# Designing a minibinder against a Rhodovibrio universal stress protein

The target is a universal stress protein from Rhodovibrio: MFDKILVPIDTAHESSYKKALPLAAEEARHHGASLTVMTVIPDVEPVRADRIEPEDEQKRLDAILRDYGPTDMQVETVIERGDSVHKTIRAKAEQLGCDLIVMNSHHPELKDYVLGSNASQVVHHAKCSVFVVR

The starting design is an 80-residue minibinder: MKKKAKISKFKFSKSGKTYILYLSFELNGEKESAIFAPKLEEGESVEFNPESPAKYVSKEFLKEFIRMAEKYYGIELELE

At the site, binder strand 4 pairs with a target strand through backbone hydrogen bonds to target V130 and V132. The binder's helix lies across target F131 and V133 and reaches a target helix bearing K19, L23 and E27. Binder strands 2 and 3 meet target D112, Y113, V123 and H124.

All structures and effects of edits here are computed predictions, not measurements. Each mutant is built on the running best and compared with it. Residues belong to the binder unless marked as the target's.

1. What does S15I/S33A do, given that S15 on strand 2 only grazes target H124, and S33 on strand 4 only grazes target D112 and R134? The modelled interaction gets stronger, and this mutant becomes the running best. I15 rests against target H124, which I20 releases, while A33 sits lightly by target V133 and R134. Less polar side chains may suit these spots, though neither edit is tested alone.

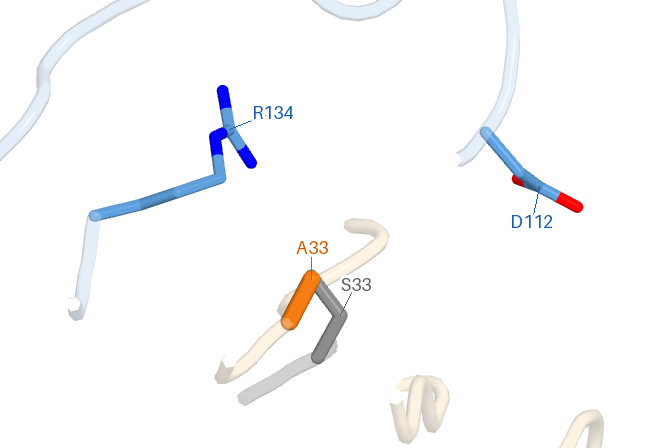
S33A beside target D112 and R134, with the old side chain gray, the new one orange and target residues blue. These views use one predicted model apiece and draw its polar contacts as dashes; a bond that most other predictions lack is treated as absent in the text.

2. How does E30K/F36Y/Y72A fare? On strand 4, E30 has no lasting contact and F36 touches target F2 and S129 through F131. In the helix, Y72 touches target K19, A20, L23 and V133 and hydrogen-bonds to target N104 and R134. The set is predicted to be advantageous and is carried forward. K30 stays free, Y36 keeps only target F131, and A72 keeps target L23 and V133. Y73 now reaches target K19 and V133, so a smaller residue at 72 may let its neighbour settle in.

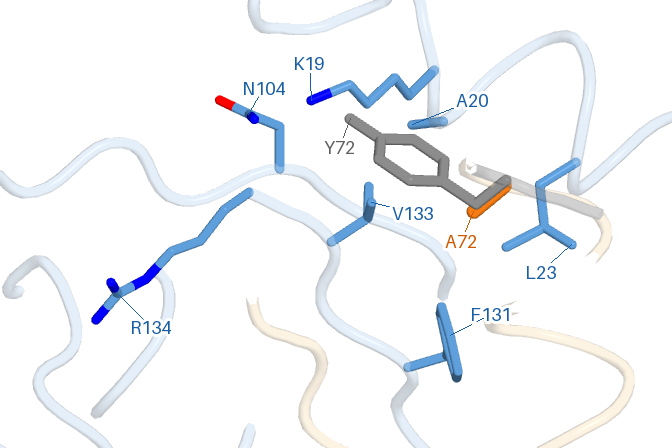
Y72A with target K19, L23, N104, V133 and R134.

3. Can F65D put a carboxylate where the helix lays a phenyl ring against target F131? The edit is predicted to be severely damaging, and no reliable binding arrangement emerges. Burying a charge beside an aromatic ring probably strips away its water without supplying a polar partner.

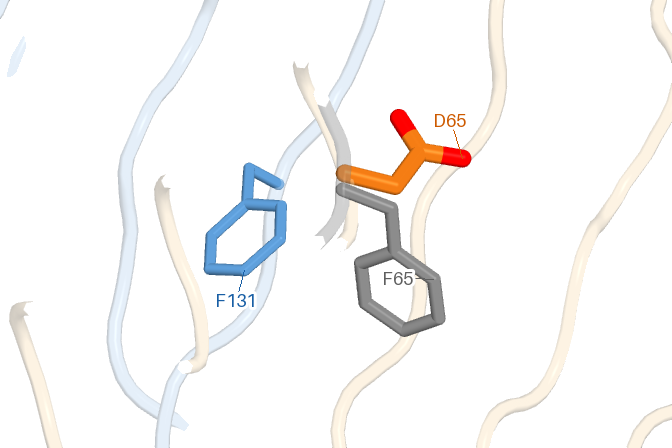
F65D beside target F131.

4. What about E64I/R67F/A72D, all in the helix? E64 skims target M1 and F2, R67 forms a salt bridge with target E27, and A72 touches target L23 and V133. The modelled interaction gets much weaker, leaving the binder's placement uncertain. Losing the salt bridge and pushing aspartate into a nonpolar patch are both plausible causes.

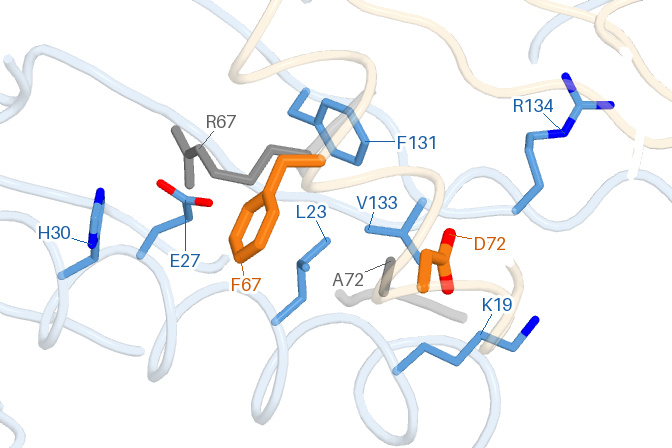
A72D and R67F with target L23, E27, H30 and V133.

5. Does I35Y/F65L/A72E suit the site? I35 touches target L115 and pairs its backbone with target V132, F65 meets target F131, and A72 meets target L23 and V133. These edits are predicted to weaken binding greatly, and there is no dependable structure to inspect. An acid at 72 is again a suspect, although either of the other edits could also spoil the fit.

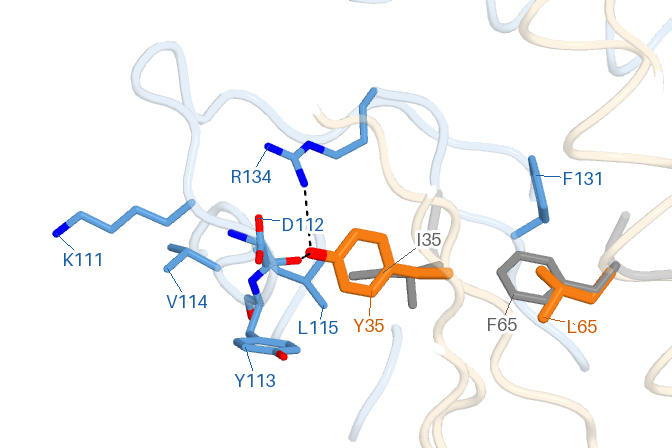
I35Y and F65L with target Y113, L115 and F131.

6. A37 on strand 4 engages target V130 through backbone hydrogen bonding alone, so does the side-chain change A37Q matter? It does: predicted binding is far weaker. The backbone bond survives, and Q37 adds contact with target V123 and V130. A long polar side chain probably sits poorly among these valines, a reminder that added contact need not be favorable.

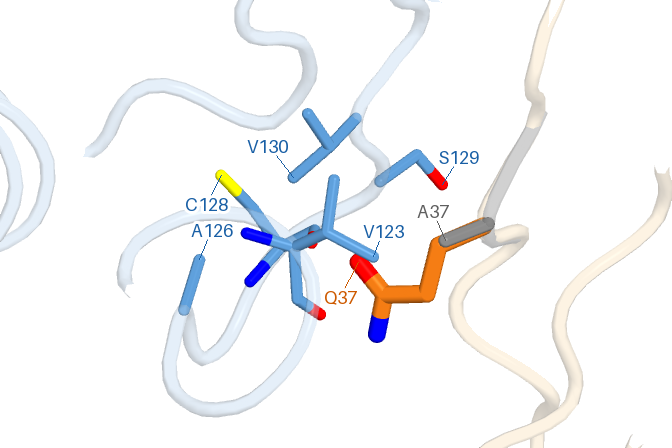
A37Q with target V123, C128 and V130.

7. What follows from K39W, in a loop where K39 lies along target K127, C128 and S129 and its backbone hydrogen-bonds to that serine? The modelled interaction gets weaker. W39 preserves all those contacts, and E64 gains one with target M1, so the contacts do not explain the decline.

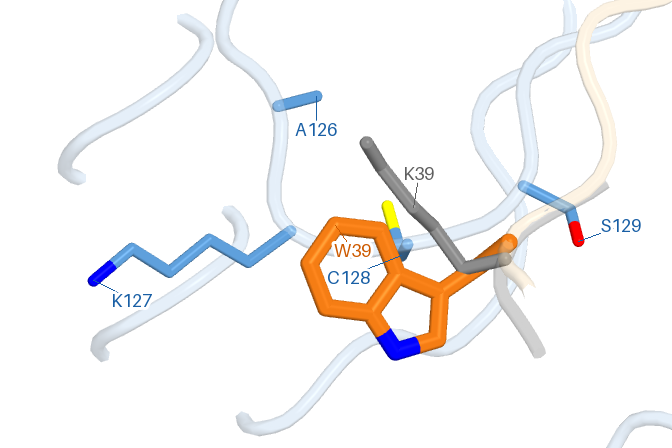
K39W with target A126, K127, C128 and S129.

8. How does the interface respond to K39G/A72K, which removes the side chain lying along target K127 through S129 and replaces the alanine on target L23 and V133? The pair is predicted to be highly damaging, and the binder cannot be placed with confidence. Glycine may loosen the loop, while lysine may be as awkward as an acid in the nonpolar patch.

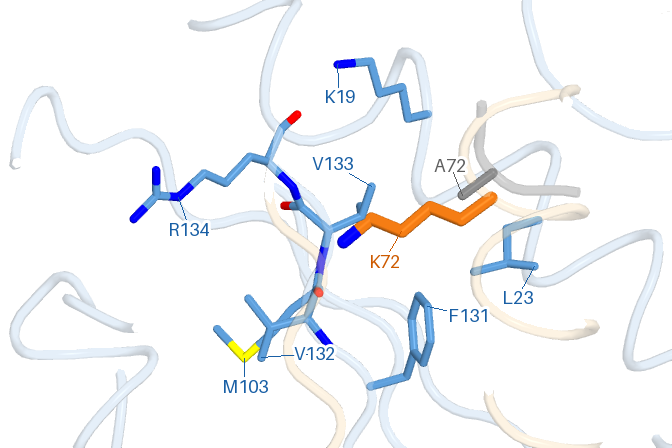
A72K, with the mutant laid onto the earlier design's pose, near target K19, L23, F131 and V133.

9. What happens with K11E/M68V/A72Y? K11 on strand 2 brushes target D112, M68 in the helix spans target L23, E27 and F131, and A72 touches target L23 and V133. Predicted binding falls sharply, with no trustworthy pose. Valine is shorter than methionine and less suited to a helix, which may matter. Tyrosine at 72 fits in the starting design, so its bulk alone is an incomplete explanation.

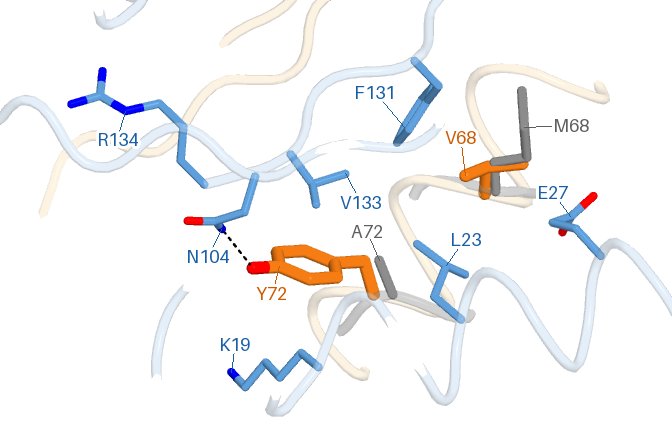
A72Y and M68V with target K19, L23, E27, F131 and V133.

10. Can S58P make a difference from a loop where S58 has no persistent target contact? Yes, it is predicted to strengthen binding, and it joins the running best. P58 also stays clear of the target, but I35 gains target V123 while K39 eases off target S129. Proline restricts the backbone, so it may act indirectly by stiffening the loop ahead of the helix.

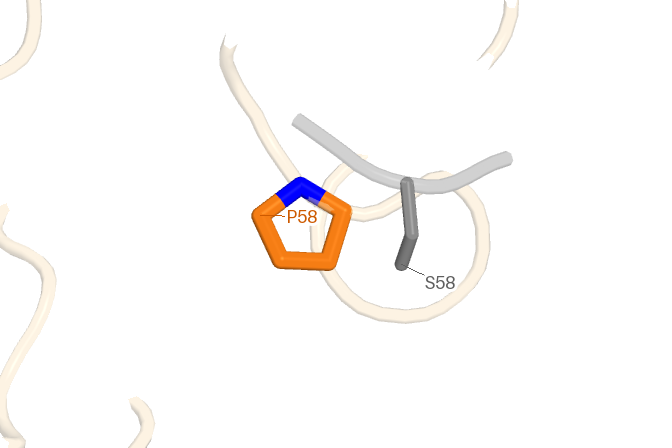
S58P, with no target residue close enough to be drawn.

11. Where does Y22W/Y36N/A69M lead? Y22 on strand 3 leans on target L110, Y36 lies against target F131, and A69 in the helix just reaches that same ring. The modelled interaction gets much weaker. The binder shifts: W22 meets target Y113 through L115 and R134, N36 hydrogen-bonds to the backbone of target C128 and V130, and M69 touches target F131. Meanwhile I35 loses its backbone bond to target V132, suggesting that the new contacts cannot repay disturbed strand pairing.

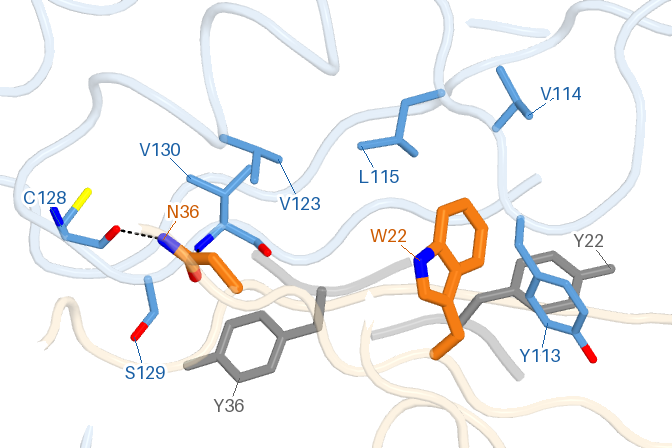
Y36N and Y22W, with the old binder laid onto the new pose, near target Y113, L115, C128 and V130.

12. What comes of I35H/M68I, when the I35 side chain touches target L110 and V123 and M68 touches target L23, E27 and F131? The pair is predicted to weaken binding. H35 stays paired with target V132, touches target Y113 and L115, and hydrogen-bonds to that tyrosine's backbone. I68 meets target F2 and F131. Both A72 and Y73 lose target V133, so a less well seated helix may be the cost.

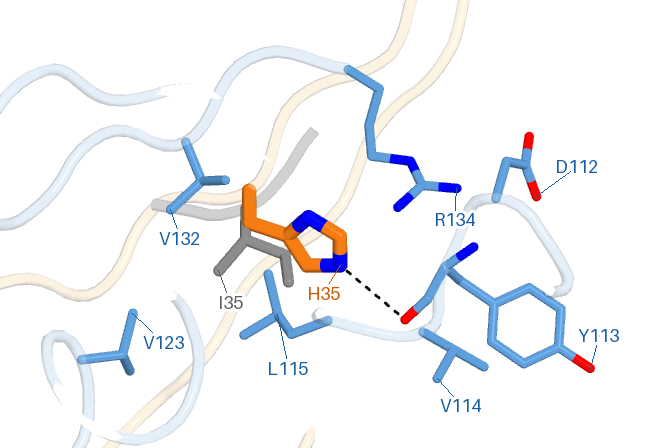
I35H with target Y113, L115, V123 and V132.

13. Can a small amide stand in for the ring resting on target L110, as in Y22N? The change is predicted to be very damaging. N22 only skims target Y113, and the losses spread: A34 leaves target F131, I35 leaves target V123, and A72 leaves target V133. The tyrosine may help position the wider interface.

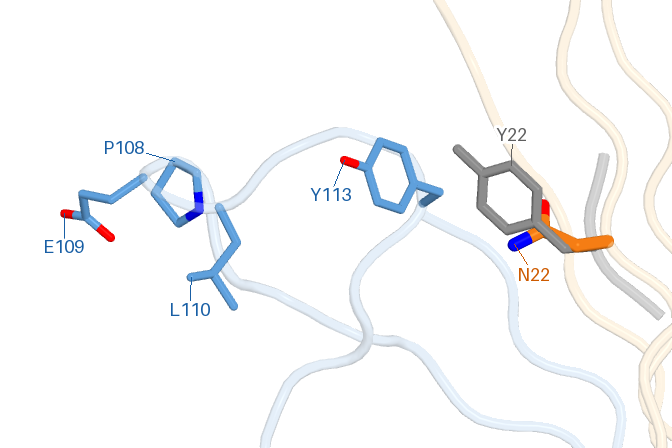
Y22N with target P108, E109, L110 and Y113.

14. What if Y22I offers a branched hydrocarbon in place of that same ring on target L110? Here too the modelled interaction gets far weaker. I22 contacts target Y113, while A34 again loses target F131 and I35 loses target V123. Nonpolar character is apparently not enough, and tyrosine's shape or reach probably counts.

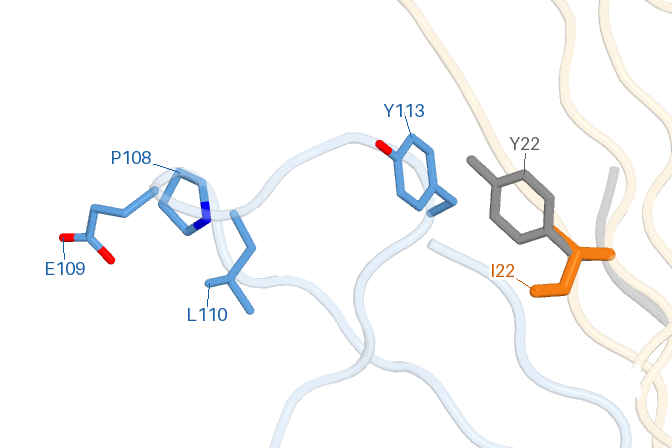
Y22I with target P108, E109, L110 and Y113.

15. How much do the conservative edits Y36F/R67K matter, with Y36 on target F131 and R67 bridging to target E27? They are predicted to weaken binding greatly. F36 spreads over target F2 and S129 through F131, as at the start, and K67 trades the salt bridge for a hydrogen bond to target H30. Either edit could be responsible, but keeping a charge evidently need not keep its partner.

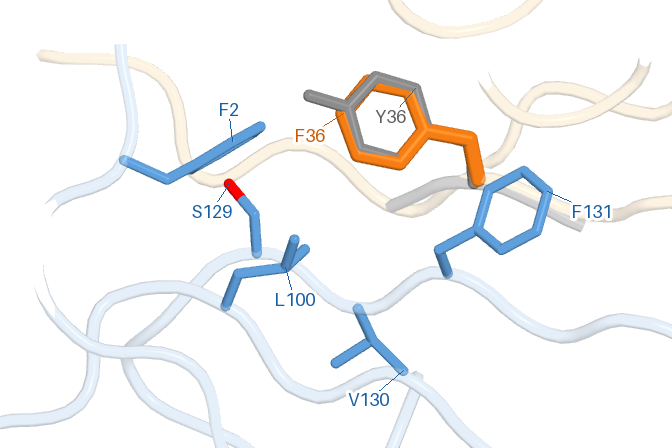
Y36F with target F2, S129, V130 and F131.

16. And the similarly conservative K39R/M68L? K39 now touches target K127 and C128 and hydrogen-bonds to the backbone of target A126, while M68 covers target L23, E27 and F131. The pair is predicted to be tolerated, with about no change, and the running best stays as it is. R39 adds hydrogen bonds with target V123 and S129, and L68 loses target L23. Both edits may be neutral, or their effects may cancel.

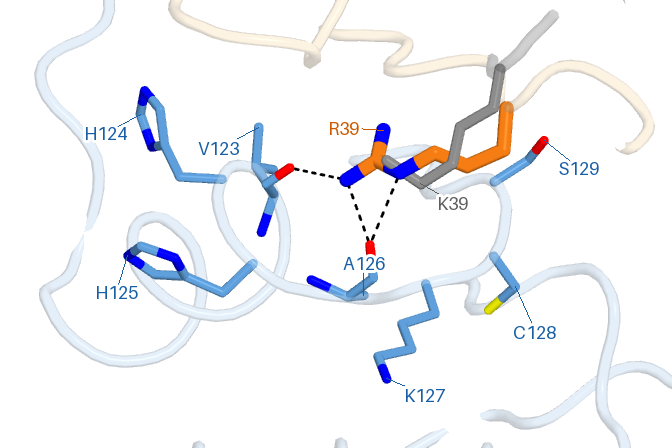
K39R with target V123, A126, K127, C128 and S129.

17. What is the effect of I15S/Y73L? I15 by now only grazes target H124, whereas Y73 in the helix lies on target K19 and V133 and hydrogen-bonds to the backbone of target R134. Predicted binding becomes much weaker. S15 still grazes the histidine, and L73 keeps the packing but loses the hydrogen bond. That points to the tyrosine hydroxyl, although the edit at 15 may contribute.

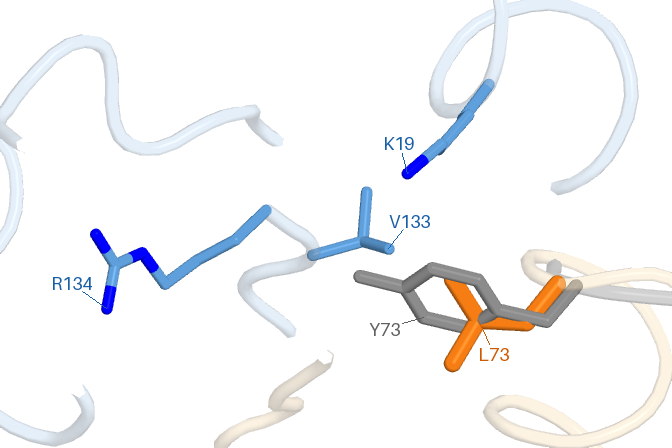
Y73L with target K19, V133 and R134.

18. How do the shorter side chains of A37G/R67Q/Y73A perform? A37 pairs with target V130, R67 bridges to target E27, and Y73 engages target K19, V133 and R134. The set is predicted to be severely damaging, and no credible complex results. Glycine may destabilize the paired strand just as the other edits remove anchors from the helix.

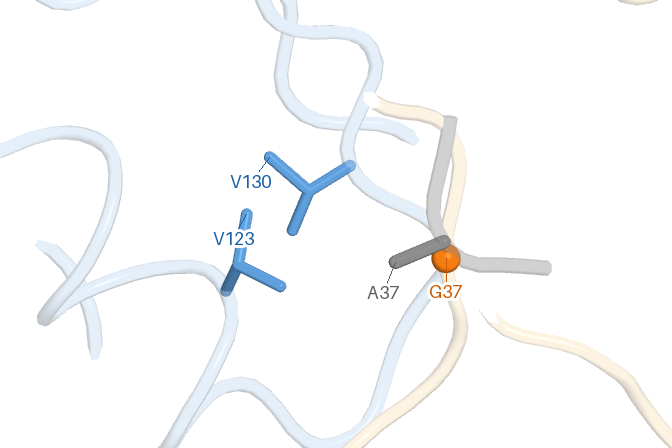
A37G with target V123 and V130.

19. What does F65Y/K71R bring to the helix, where F65 touches target F131 and K71 touches target E26? The modelled interaction gets far weaker. Y65 stays on target F131, and R71 hydrogen-bonds to target H30 and forms a salt bridge with target E27. However, R67 loses its own bridge and M68 leaves target L23. The arginines may compete for one partner, or the added hydroxyl may be hard to bury.

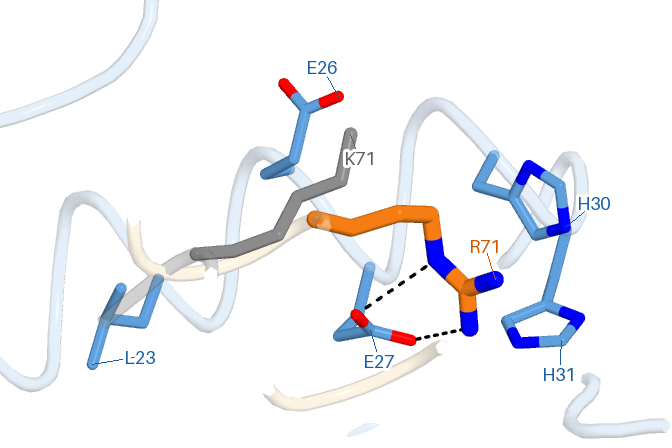
K71R with target L23, E26, E27 and H30.

The overall best is mutant 10, which carries S15I/E30K/S33A/F36Y/S58P/Y72A and is predicted to bind far more strongly than the start, through a confidently modelled interface: MKKKAKISKFKFSKIGKTYILYLSFELNGKKEAAIYAPKLEEGESVEFNPESPAKYVPKEFLKEFIRMAEKAYGIELELE

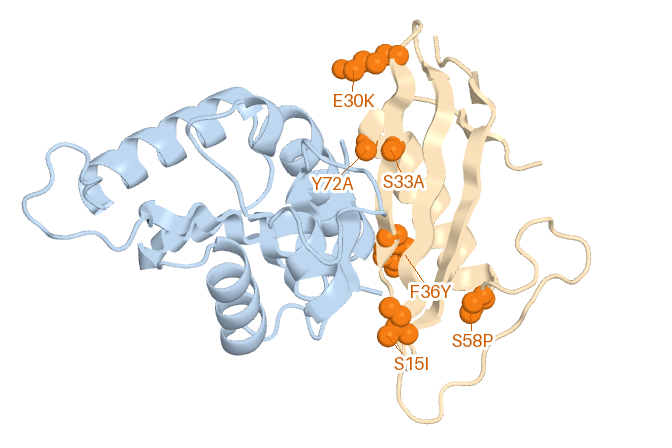
The whole final complex, with the target pale blue, the binder pale orange and side chains that differ from the start as orange spheres.

Against this target, the predictions favor a binder that extends the target's sheet, pairing the backbones of A33, I35 and A37 with target R134, V132 and V130. They favor a small side chain at 37, and the best design has a nonpolar one at 35. Around target F131 it gathers A34, Y36, F65 and M68, with leucine at 68 tolerated alongside K39R.

At the edges, the predictions favor tyrosine at 22 against target L110 and proline at 58 in the loop. Lysine at 39 fares better than tryptophan. Less certainly, since the evidence comes from combined edits, they favor arginine at 67 for target E27, alanine at 72, and tyrosine at 73 to cover target V133 and hydrogen-bond to the backbone of target R134.

The predictions argue against an acid at 65, glutamine at 37 and replacing the ring at 22, and probably against either charge at 72. They also disfavor new contacts that come at the expense of strand pairing or the seating of the helix.